Designing a nanobody against an AlpA family transcriptional regulator

The target is a transcriptional regulator of the AlpA family from Comamonadaceae.

Target sequence: MNMQASTALPPVHRISTACEKLAISRATIYRMAKAGTIEIIKVGKGSARVTDASLRQLLTSKIVAPD

Starting nanobody: QVQLQESGGGLVQAGGSLRLSCAASGRISSFNLLGWYRQAPGKERELVATIHGSLYLIYADSVRGRFTIARDNAKNTVYLQMNSLNPEDTAVYYCNAERSIGSGGGHDEYWGQGTQVTVSS

Predicted complex (target, then binder):
Amino acid sequence: MNMQASTALPPVHRISTACEKLAISRATIYRMAKAGTIEIIKVGKGSARVTDASLRQLLTSKIVAPD
Amino acid sequence: QVQLQESGGGLVQAGGSLRLSCAASGRISSFNLLGWYRQAPGKERELVATIHGSLYLIYADSVRGRFTIARDNAKNTVYLQMNSLNPEDTAVYYCNAERSIGSGGGHDEYWGQGTQVTVSS
Repeated sequence: MNMQASTALPPVHRISTACEKLAISRATIYRMAKAGTIEIIKVGKGSARVTDASLRQLLTSKIVAPD
Repeated sequence: QVQLQESGGGLVQAGGSLRLSCAASGRISSFNLLGWYRQAPGKERELVATIHGSLYLIYADSVRGRFTIARDNAKNTVYLQMNSLNPEDTAVYYCNAERSIGSGGGHDEYWGQGTQVTVSS
């Protein structure tokens, strides 16, 4: 089958936007990325983004109400 | 200011269990993030387990299935139950708390002094 695959870039978010959506600090987002629970990609010098896929996976994989 | 104080660390044989406690001087229900980090000698501090409000829990892959984080809002205490310990779990464990301080994106962050966990082979 000779069909060209979609070349649309995956959706990404600015670090500040992801922090706002998760209600966490910038420091915490980088700690999560180091732990592998969220994915950050560099899109240029001084420019980093959080992948939408990793945010969706985080928010849909487990919801816990601690008591 | 909120103060966090860890306890429950110590020396334990491999395969053993420990339960860490983190007592807070203020209401832990006011925090949108509570958790545990650890730092082994010569390594960077790493996330172990965190509670994010009432939304979700995060565990590092290296502790998933062995460690359990929990909180008791009435006692203002966060716990880390550590089972099946191995020597690679040896570290200073730090309690951490974080909350938003308004709509501007700022946060207050607090750390405990740390408690040593040593797992002997």

The site includes a hydrophobic patch around target L22, M32, L58 and L59, which faces the nanobody's CDR2 loop. Target A23 to S25 and T28 offer hydrogen bonds to CDR1 and CDR3, while target R31 and K34 pair with binder glutamates. Numbering is sequential along each chain, not by an antibody scheme, and residues belong to the binder unless marked as the target's. All structures and binding outcomes here are computed predictions, not measurements.

Each trial mutates the working design, the best so far, and is compared with it.

1. What do S54→A and I58→W do together? In CDR2, S54 grazes target V64, and I58 rests against target M32, T37 and L58. Result: The pair is predicted to be tolerated, without gain, and is not kept. A54 has no stable contact, and W58 meets the same partners as isoleucine. N32 and L33 gain packing with target A23 and I24, respectively, but Y56 loses target L58, so the shifts may cancel.

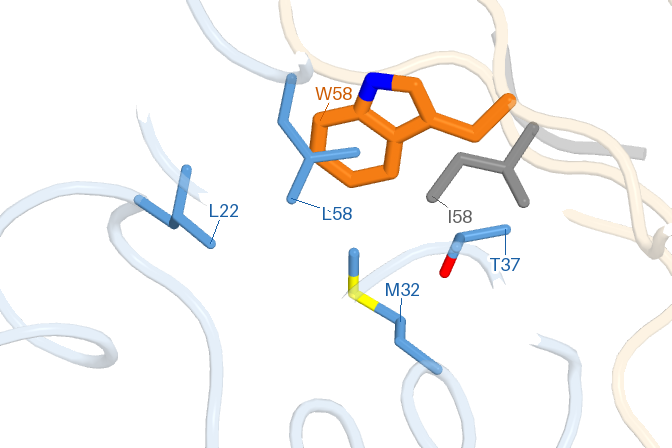
I58→W beside target L22, M32, T37 and L58, with the old side chain gray, the new one orange and target residues blue. Each close-up shows one of several predicted models, with close polar atoms joined by dashes; the text goes by what most predictions agree on, which may be fewer bonds.

2. How does the design respond to S54→H, Y56→F and H107→F? S54 brushes target V64, and Y56 lies against target L22, L58 and L59. In CDR3, H107 contacts target I24 and S25 and hydrogen-bonds to the backbone of the former. Result: Predicted affinity is essentially unchanged, and the working design stays. H54 finds no steady partner. Both phenylalanines preserve the earlier packing, and F107 adds target A23 while losing the hydrogen bond, suggesting that the rings matter more here than their polar groups.

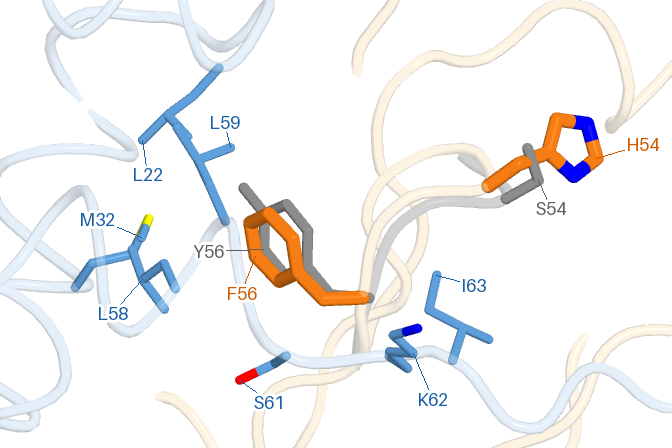
Y56→F and S54→H, with target residues including L22, L58 and L59.

3. What follows from E98→V and H107→T? Both CDR3 residues sit against target I24 and S25. E98 hydrogen-bonds to target S25 and T28, and H107 to the target I24 backbone. Result: The pair is predicted to be severely damaging and is discarded. The variant cannot be placed reliably on the target. Valine cannot make the carboxylate's hydrogen bonds, a plausible cost, though this trial alone does not separate the mutations.

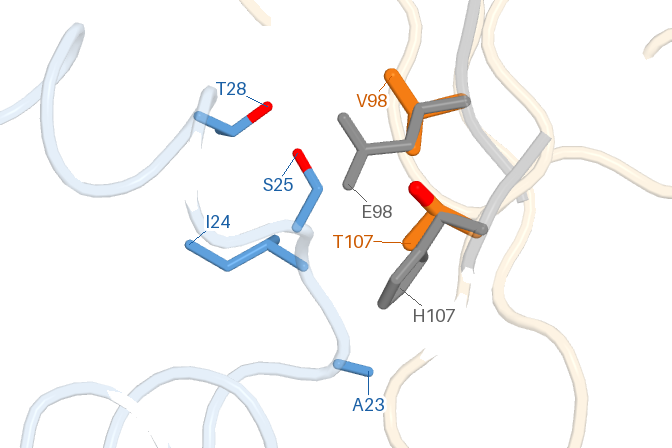
E98→V and H107→T, overlaid on the earlier pose beside target A23, I24, S25 and T28.

4. What is the effect of I58→L, H107→V and E109→A? I58 touches target M32, T37 and L58, H107 meets target I24 and S25, and E109 in CDR3 forms a salt bridge with target R31. Result: Predicted affinity decreases, so none is retained. The modelled binding position is uncertain. Losing the ring, losing the charge or moving the side chain's branch point at 58 could each contribute.

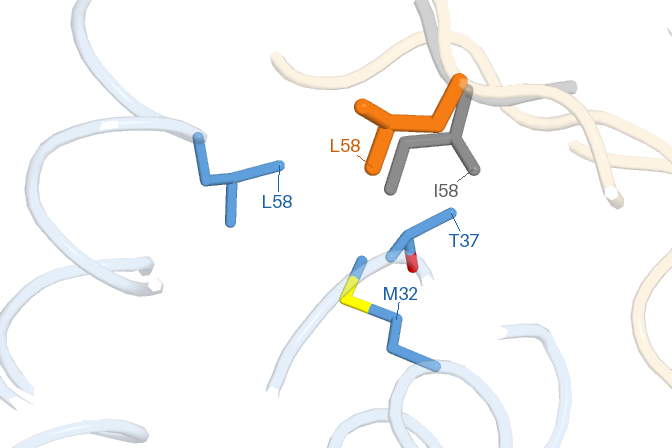
I58→L with target M32, T37 and L58.

5. What if I58→L comes with L55→T and E109→W? I58 lies on the patch around target M32, L55 shares a backbone hydrogen bond with target V64, and E109 pairs with target R31. Result: The predicted effect is strongly negative, and the working design stands. No dependable complex emerges. Replacing the acidic partner of target R31 with a bulky neutral ring may hurt, but the CDR2 mutations remain suspects too.

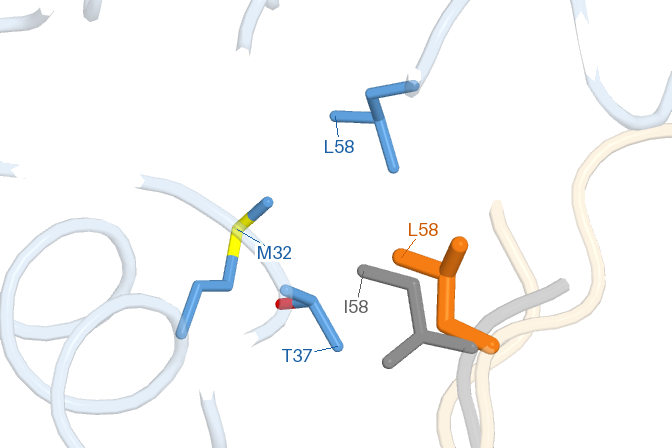
I58→L, overlaid on the earlier pose near target M32, T37 and L58.

6. What does I58→W do alone? The isoleucine contacts target M32, T37 and L58. Result: The mutation is about level by the score and is not adopted. Of those partners, W58 keeps only target L58, which Y56 loses, while L33 gains target I24. In these surroundings the larger ring seems to redistribute packing without improving it.

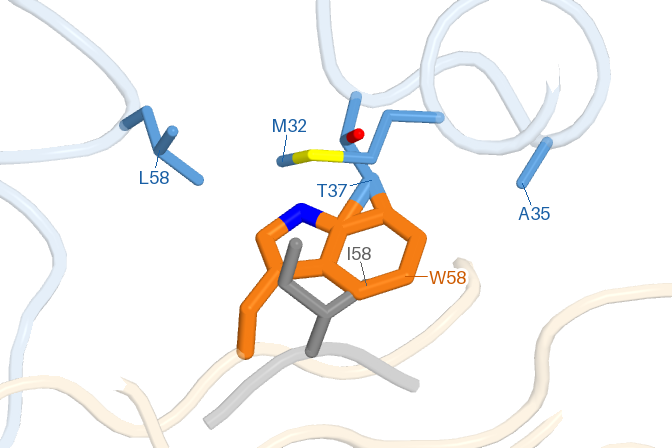
I58→W with target M32, A35, T37 and L58.

7. How does I101→V fare? This CDR3 residue has no lasting contact with the target. Result: It is predicted to be tolerated, with no advantage to carry forward. Valine has no steady contact either, which probably explains why shortening the side chain matters so little.

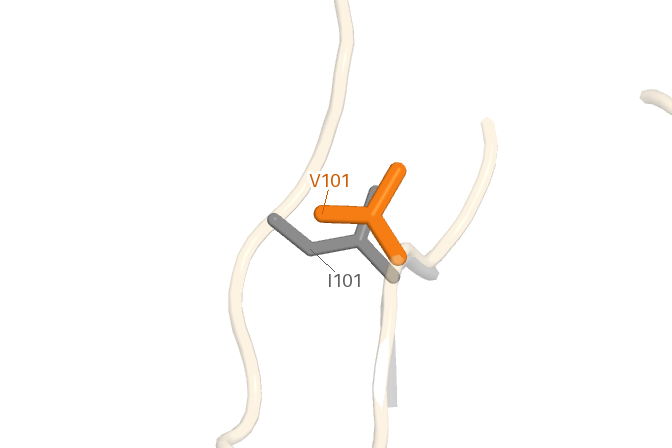
I101→V, with no target residue near enough to draw.

8. What happens with Y56→M? The tyrosine lies against target L22, L58 and L59. Result: Predicted affinity holds about steady, and Y56 stays. Methionine reaches target L58 and L59 but not L22, and I58 loses target M32. A flexible hydrophobic chain can apparently stand in for the ring on this leucine-rich surface.

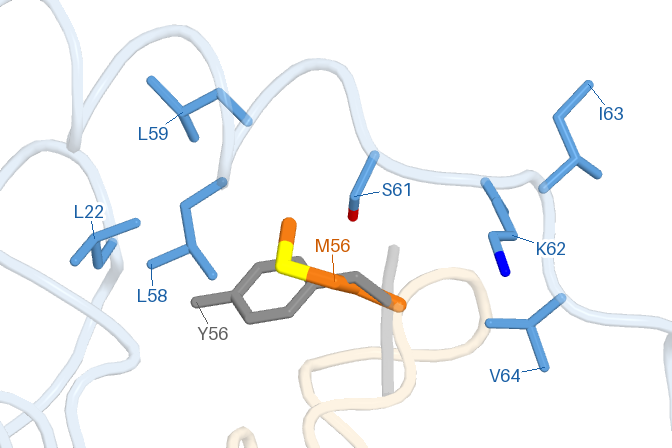
Y56→M, with target residues including L22, L58 and L59.

9. What comes of N32→F and Y59→R? N32 in CDR1 hydrogen-bonds to the target A23 backbone, and Y59 in CDR2 only skims target T37. Result: The predicted effect is neutral, and neither mutation is kept. F32 has no stable contact, and R59 remains marginal. L33 shifts from target T28 to I24, H52 meets target A23, and Y56 bonds to the target L22 backbone, perhaps offsetting the lost hydrogen bond.

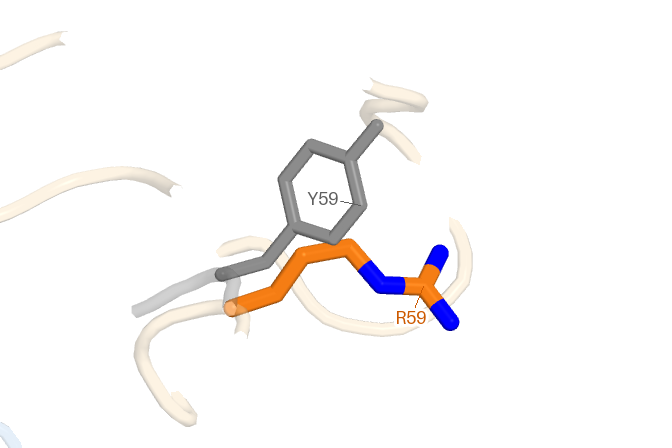
Y59→R, with no target residue close enough to show.

10. How do H52→D, L57→F and S100→K act together? In CDR2, H52 lightly touches target I24 and M32, and L57 leans on target V64. S100 in CDR3 grazes target A23. Result: The set is expected to reduce affinity sharply and is dropped. Without a trustworthy pose, the cause is unclear. A carboxylate at 52 beside hydrophobic target residues is one candidate, since burying an unpaired charge is costly.

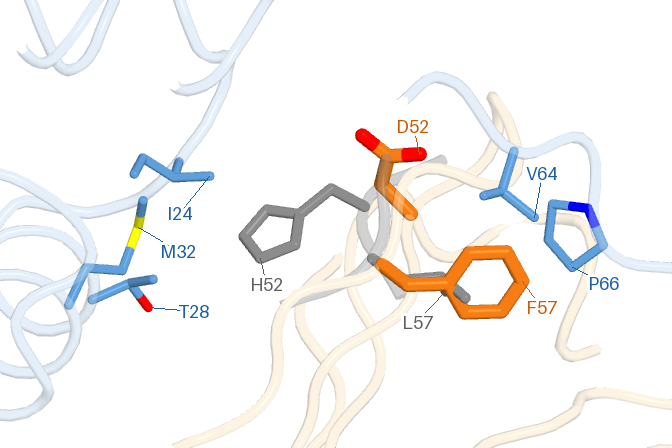
H52→D and L57→F, overlaid on the earlier pose with target I24, T28, M32, V64 and P66.

11. What about I51→F, Y59→T and E109→Y? I51 in CDR2 has no steady target contact, Y59 brushes target T37, and E109 pairs with target R31. Result: The variant is inferior by the score and is set aside. Its placement is uncertain. Tyrosine cannot preserve the salt bridge, although the other mutations might also disturb the shape of CDR2.

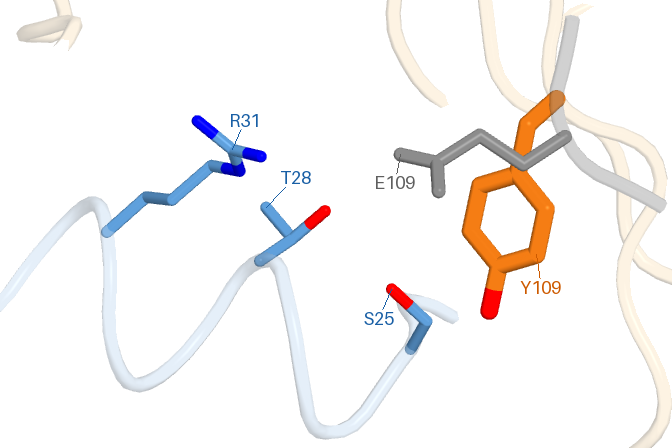
E109→Y with target S25, T28 and R31.

12. What does H107→T do by itself? The histidine lies against target I24 and S25, with a hydrogen bond to the target backbone. Result: The mutation is predicted to be damaging, so H107 stays. No reliable pose is found. Since phenylalanine is tolerated in trial 2, the likely problem is that a short, branched side chain cannot replace a ring's packing. The larger loss in trial 3 suggests that E98→V adds a cost of its own.

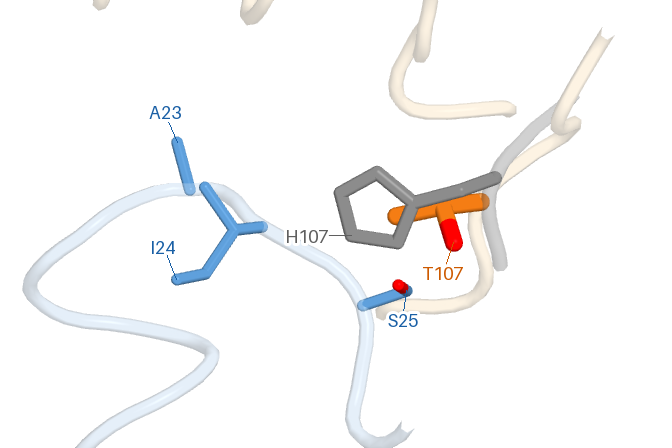
H107→T with target A23, I24 and S25.

13. What changes with S54→Y and Y56→R? S54 just reaches target V64, while Y56 contacts target L22, L58 and L59. Result: Predicted affinity increases, and this variant becomes the working design. Y54 packs against target L22 and L59 and hydrogen-bonds to the backbone of target K21 and L22. R56 bonds to the backbone of target Q57 and L58 and lies along target L58 and S61. The added hydrogen bonds may explain the gain, but neither mutation can be credited alone.

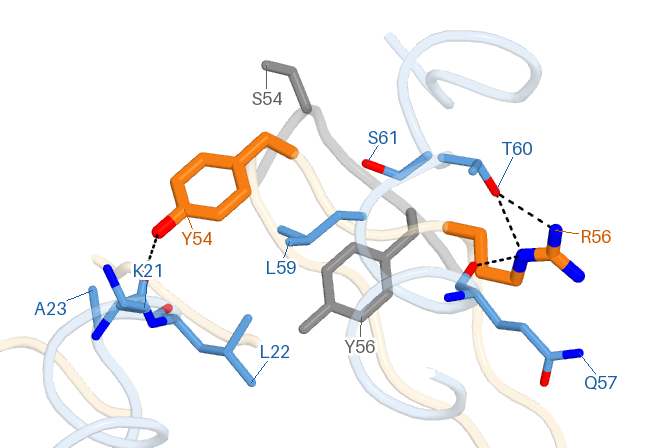
S54→Y and Y56→R, with target residues including K21, L22, Q57, L59 and S61.

14. How does Y54→Q compare? Y54 touches target L22 and L59 and bonds to the backbone of target K21 and L22. Result: The mutation is predicted to be advantageous, and the working design now carries Q54 and R56. Glutamine makes no steady contact, but R56 gains packing with target L59 and a hydrogen bond to its backbone. Removing the ring may let arginine settle there, though the contacts do not fully explain the gain.

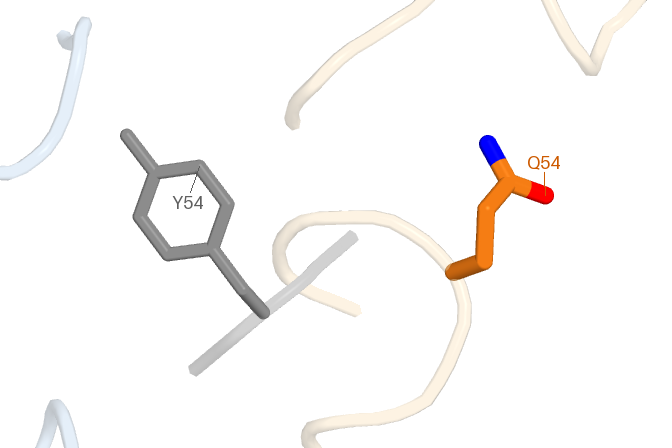
Y54→Q, with the old binder overlaid on the new pose and no target residue near enough to draw.

15. What is the outcome of L55→V, Y59→F and E98→G? L55 now lacks a stable contact, Y59 skims target T37, and E98 hydrogen-bonds to target S25 and T28. Result: Predicted affinity decreases steeply, and the mutations are rejected. The complex cannot be modelled with confidence. Glycine removes the hydrogen-bonding side chain and can loosen the loop, making it the likeliest cause, in line with trial 3, though it is not isolated.

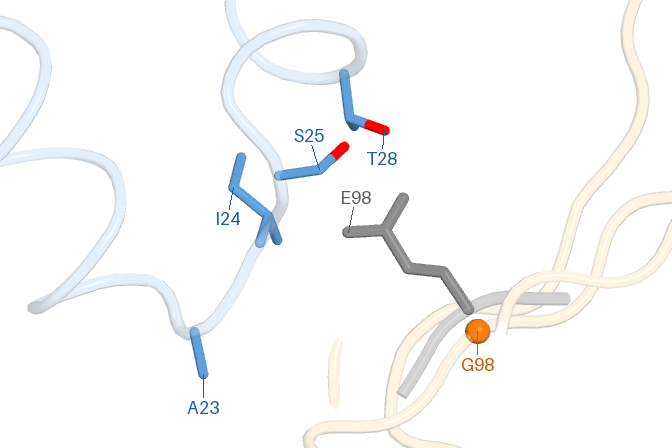
E98→G, overlaid on the earlier pose beside target A23, I24, S25 and T28.

16. What does I58→W do alongside Q54 and R56? Here I58 rests on target T37 and L58. Result: The predicted effect is negative, and the working design keeps isoleucine. W58 contacts target A35 and T37, hydrogen-bonding to the latter, but leaves target L58. L55 gains target I63, while framework D61 loses its backbone bond with target A35. In this loop the ring seems to sit away from the target's leucines and may disturb a neighboring contact.

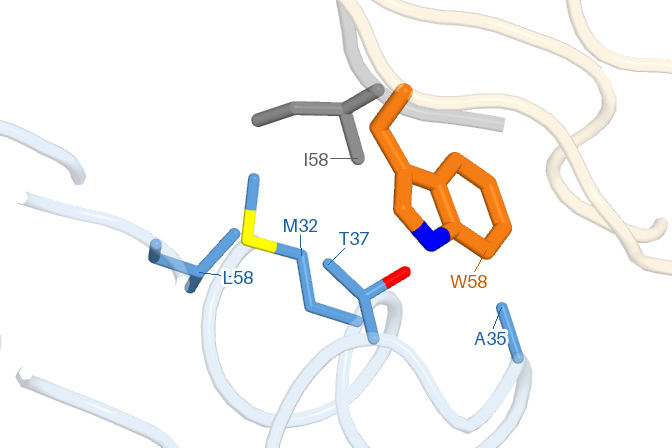
I58→W among target M32, A35, T37 and L58.

17. How do T50→D, L55→F and E109→T fare? T50 in CDR2 grazes target M32, L55 has no steady partner, and E109 forms the salt bridge with target R31. Result: The variant is far inferior by the score and is not carried forward. No credible pose is available to interpret. A new charge near the target's methionine and the missing salt bridge are both plausible costs, as is extra bulk at 55.

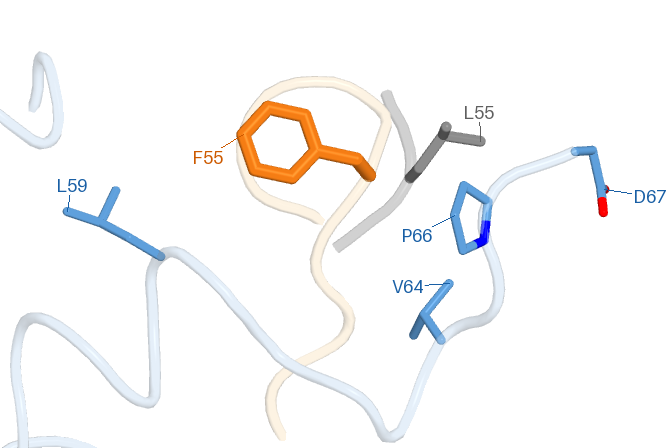
L55→F, overlaid on the earlier pose with target L59, V64, P66 and D67.

18. What do L55→G, R56→Y and I58→W do together? L55 has no stable contact, R56 lies along target L58, L59 and S61 with hydrogen bonds to the target backbone, and I58 touches target T37 and L58. Result: The combination is expected to enhance affinity and becomes the working design. W58 spreads across target L22, I24, M32, T37 and L58 and bonds to the target L58 backbone. Y56 contacts target L59 and K62 and bonds to the target L59 backbone, while G55 only brushes target K62 and I63. Elsewhere, gains include a bond from the Y59 backbone to target T37, and losses include L33 packing with target T28. Glycine's flexibility or the change at 56 may let tryptophan seat more fully, but the credit belongs to the set.

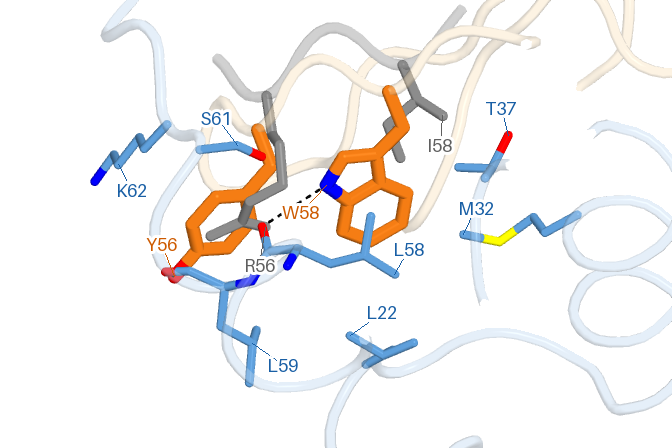
I58→W and R56→Y, with target residues including L22, M32, T37, L58, L59 and K62.

The best design overall comes from trial 18. Its net mutations are S54→Q, L55→G and I58→W, with position 56 back to tyrosine. It is far superior to the start by the score, although its predicted interface is only moderately confident.

Final nanobody: QVQLQESGGGLVQAGGSLRLSCAASGRISSFNLLGWYRQAPGKERELVATIHGQGYLWYADSVRGRFTIARDNAKNTVYLQMNSLNPEDTAVYYCNAERSIGSGGGHDEYWGQGTQVTVSS

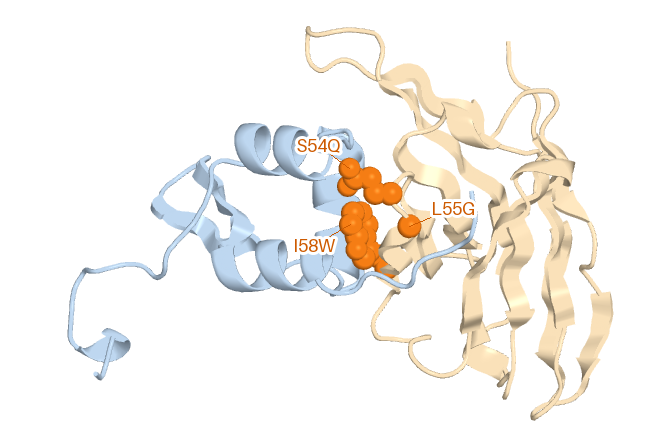
The whole final complex, with the target pale blue, the binder pale orange and side chains that differ from the start as orange spheres.

What does this target want from a binder? The predictions favor large side chains in CDR2 that cover the hydrophobic patch and also hydrogen-bond to the target backbone, as Y56 and W58 do. Position 56 accepts tyrosine, phenylalanine, methionine or arginine in the settings tried. Tryptophan at 58 depends on its neighbors: it is neutral in the starting loop, damaging with Q54, L55 and R56, and part of a gain with Q54, G55 and Y56. At 54, next to R56, glutamine is favored over a tyrosine that makes more contacts.

In CDR3, the predictions favor glutamate at 98 for hydrogen bonds to target S25 and T28, a ring at 107 against target I24 and S25, and glutamate at 109 opposite target R31. Every variant lacking E109 fares worse, though each carries other mutations too. Framework Y37, E44, L47 and D61 complete the modelled interface along target R31 to G36, but their preferences are untested.

The predictions argue against short, branched side chains at 107 and against removing either CDR3 glutamate. More tentatively, they disfavor aspartate at 50 or 52 near target M32, and leucine at 58, each seen only in combinations that lose predicted affinity.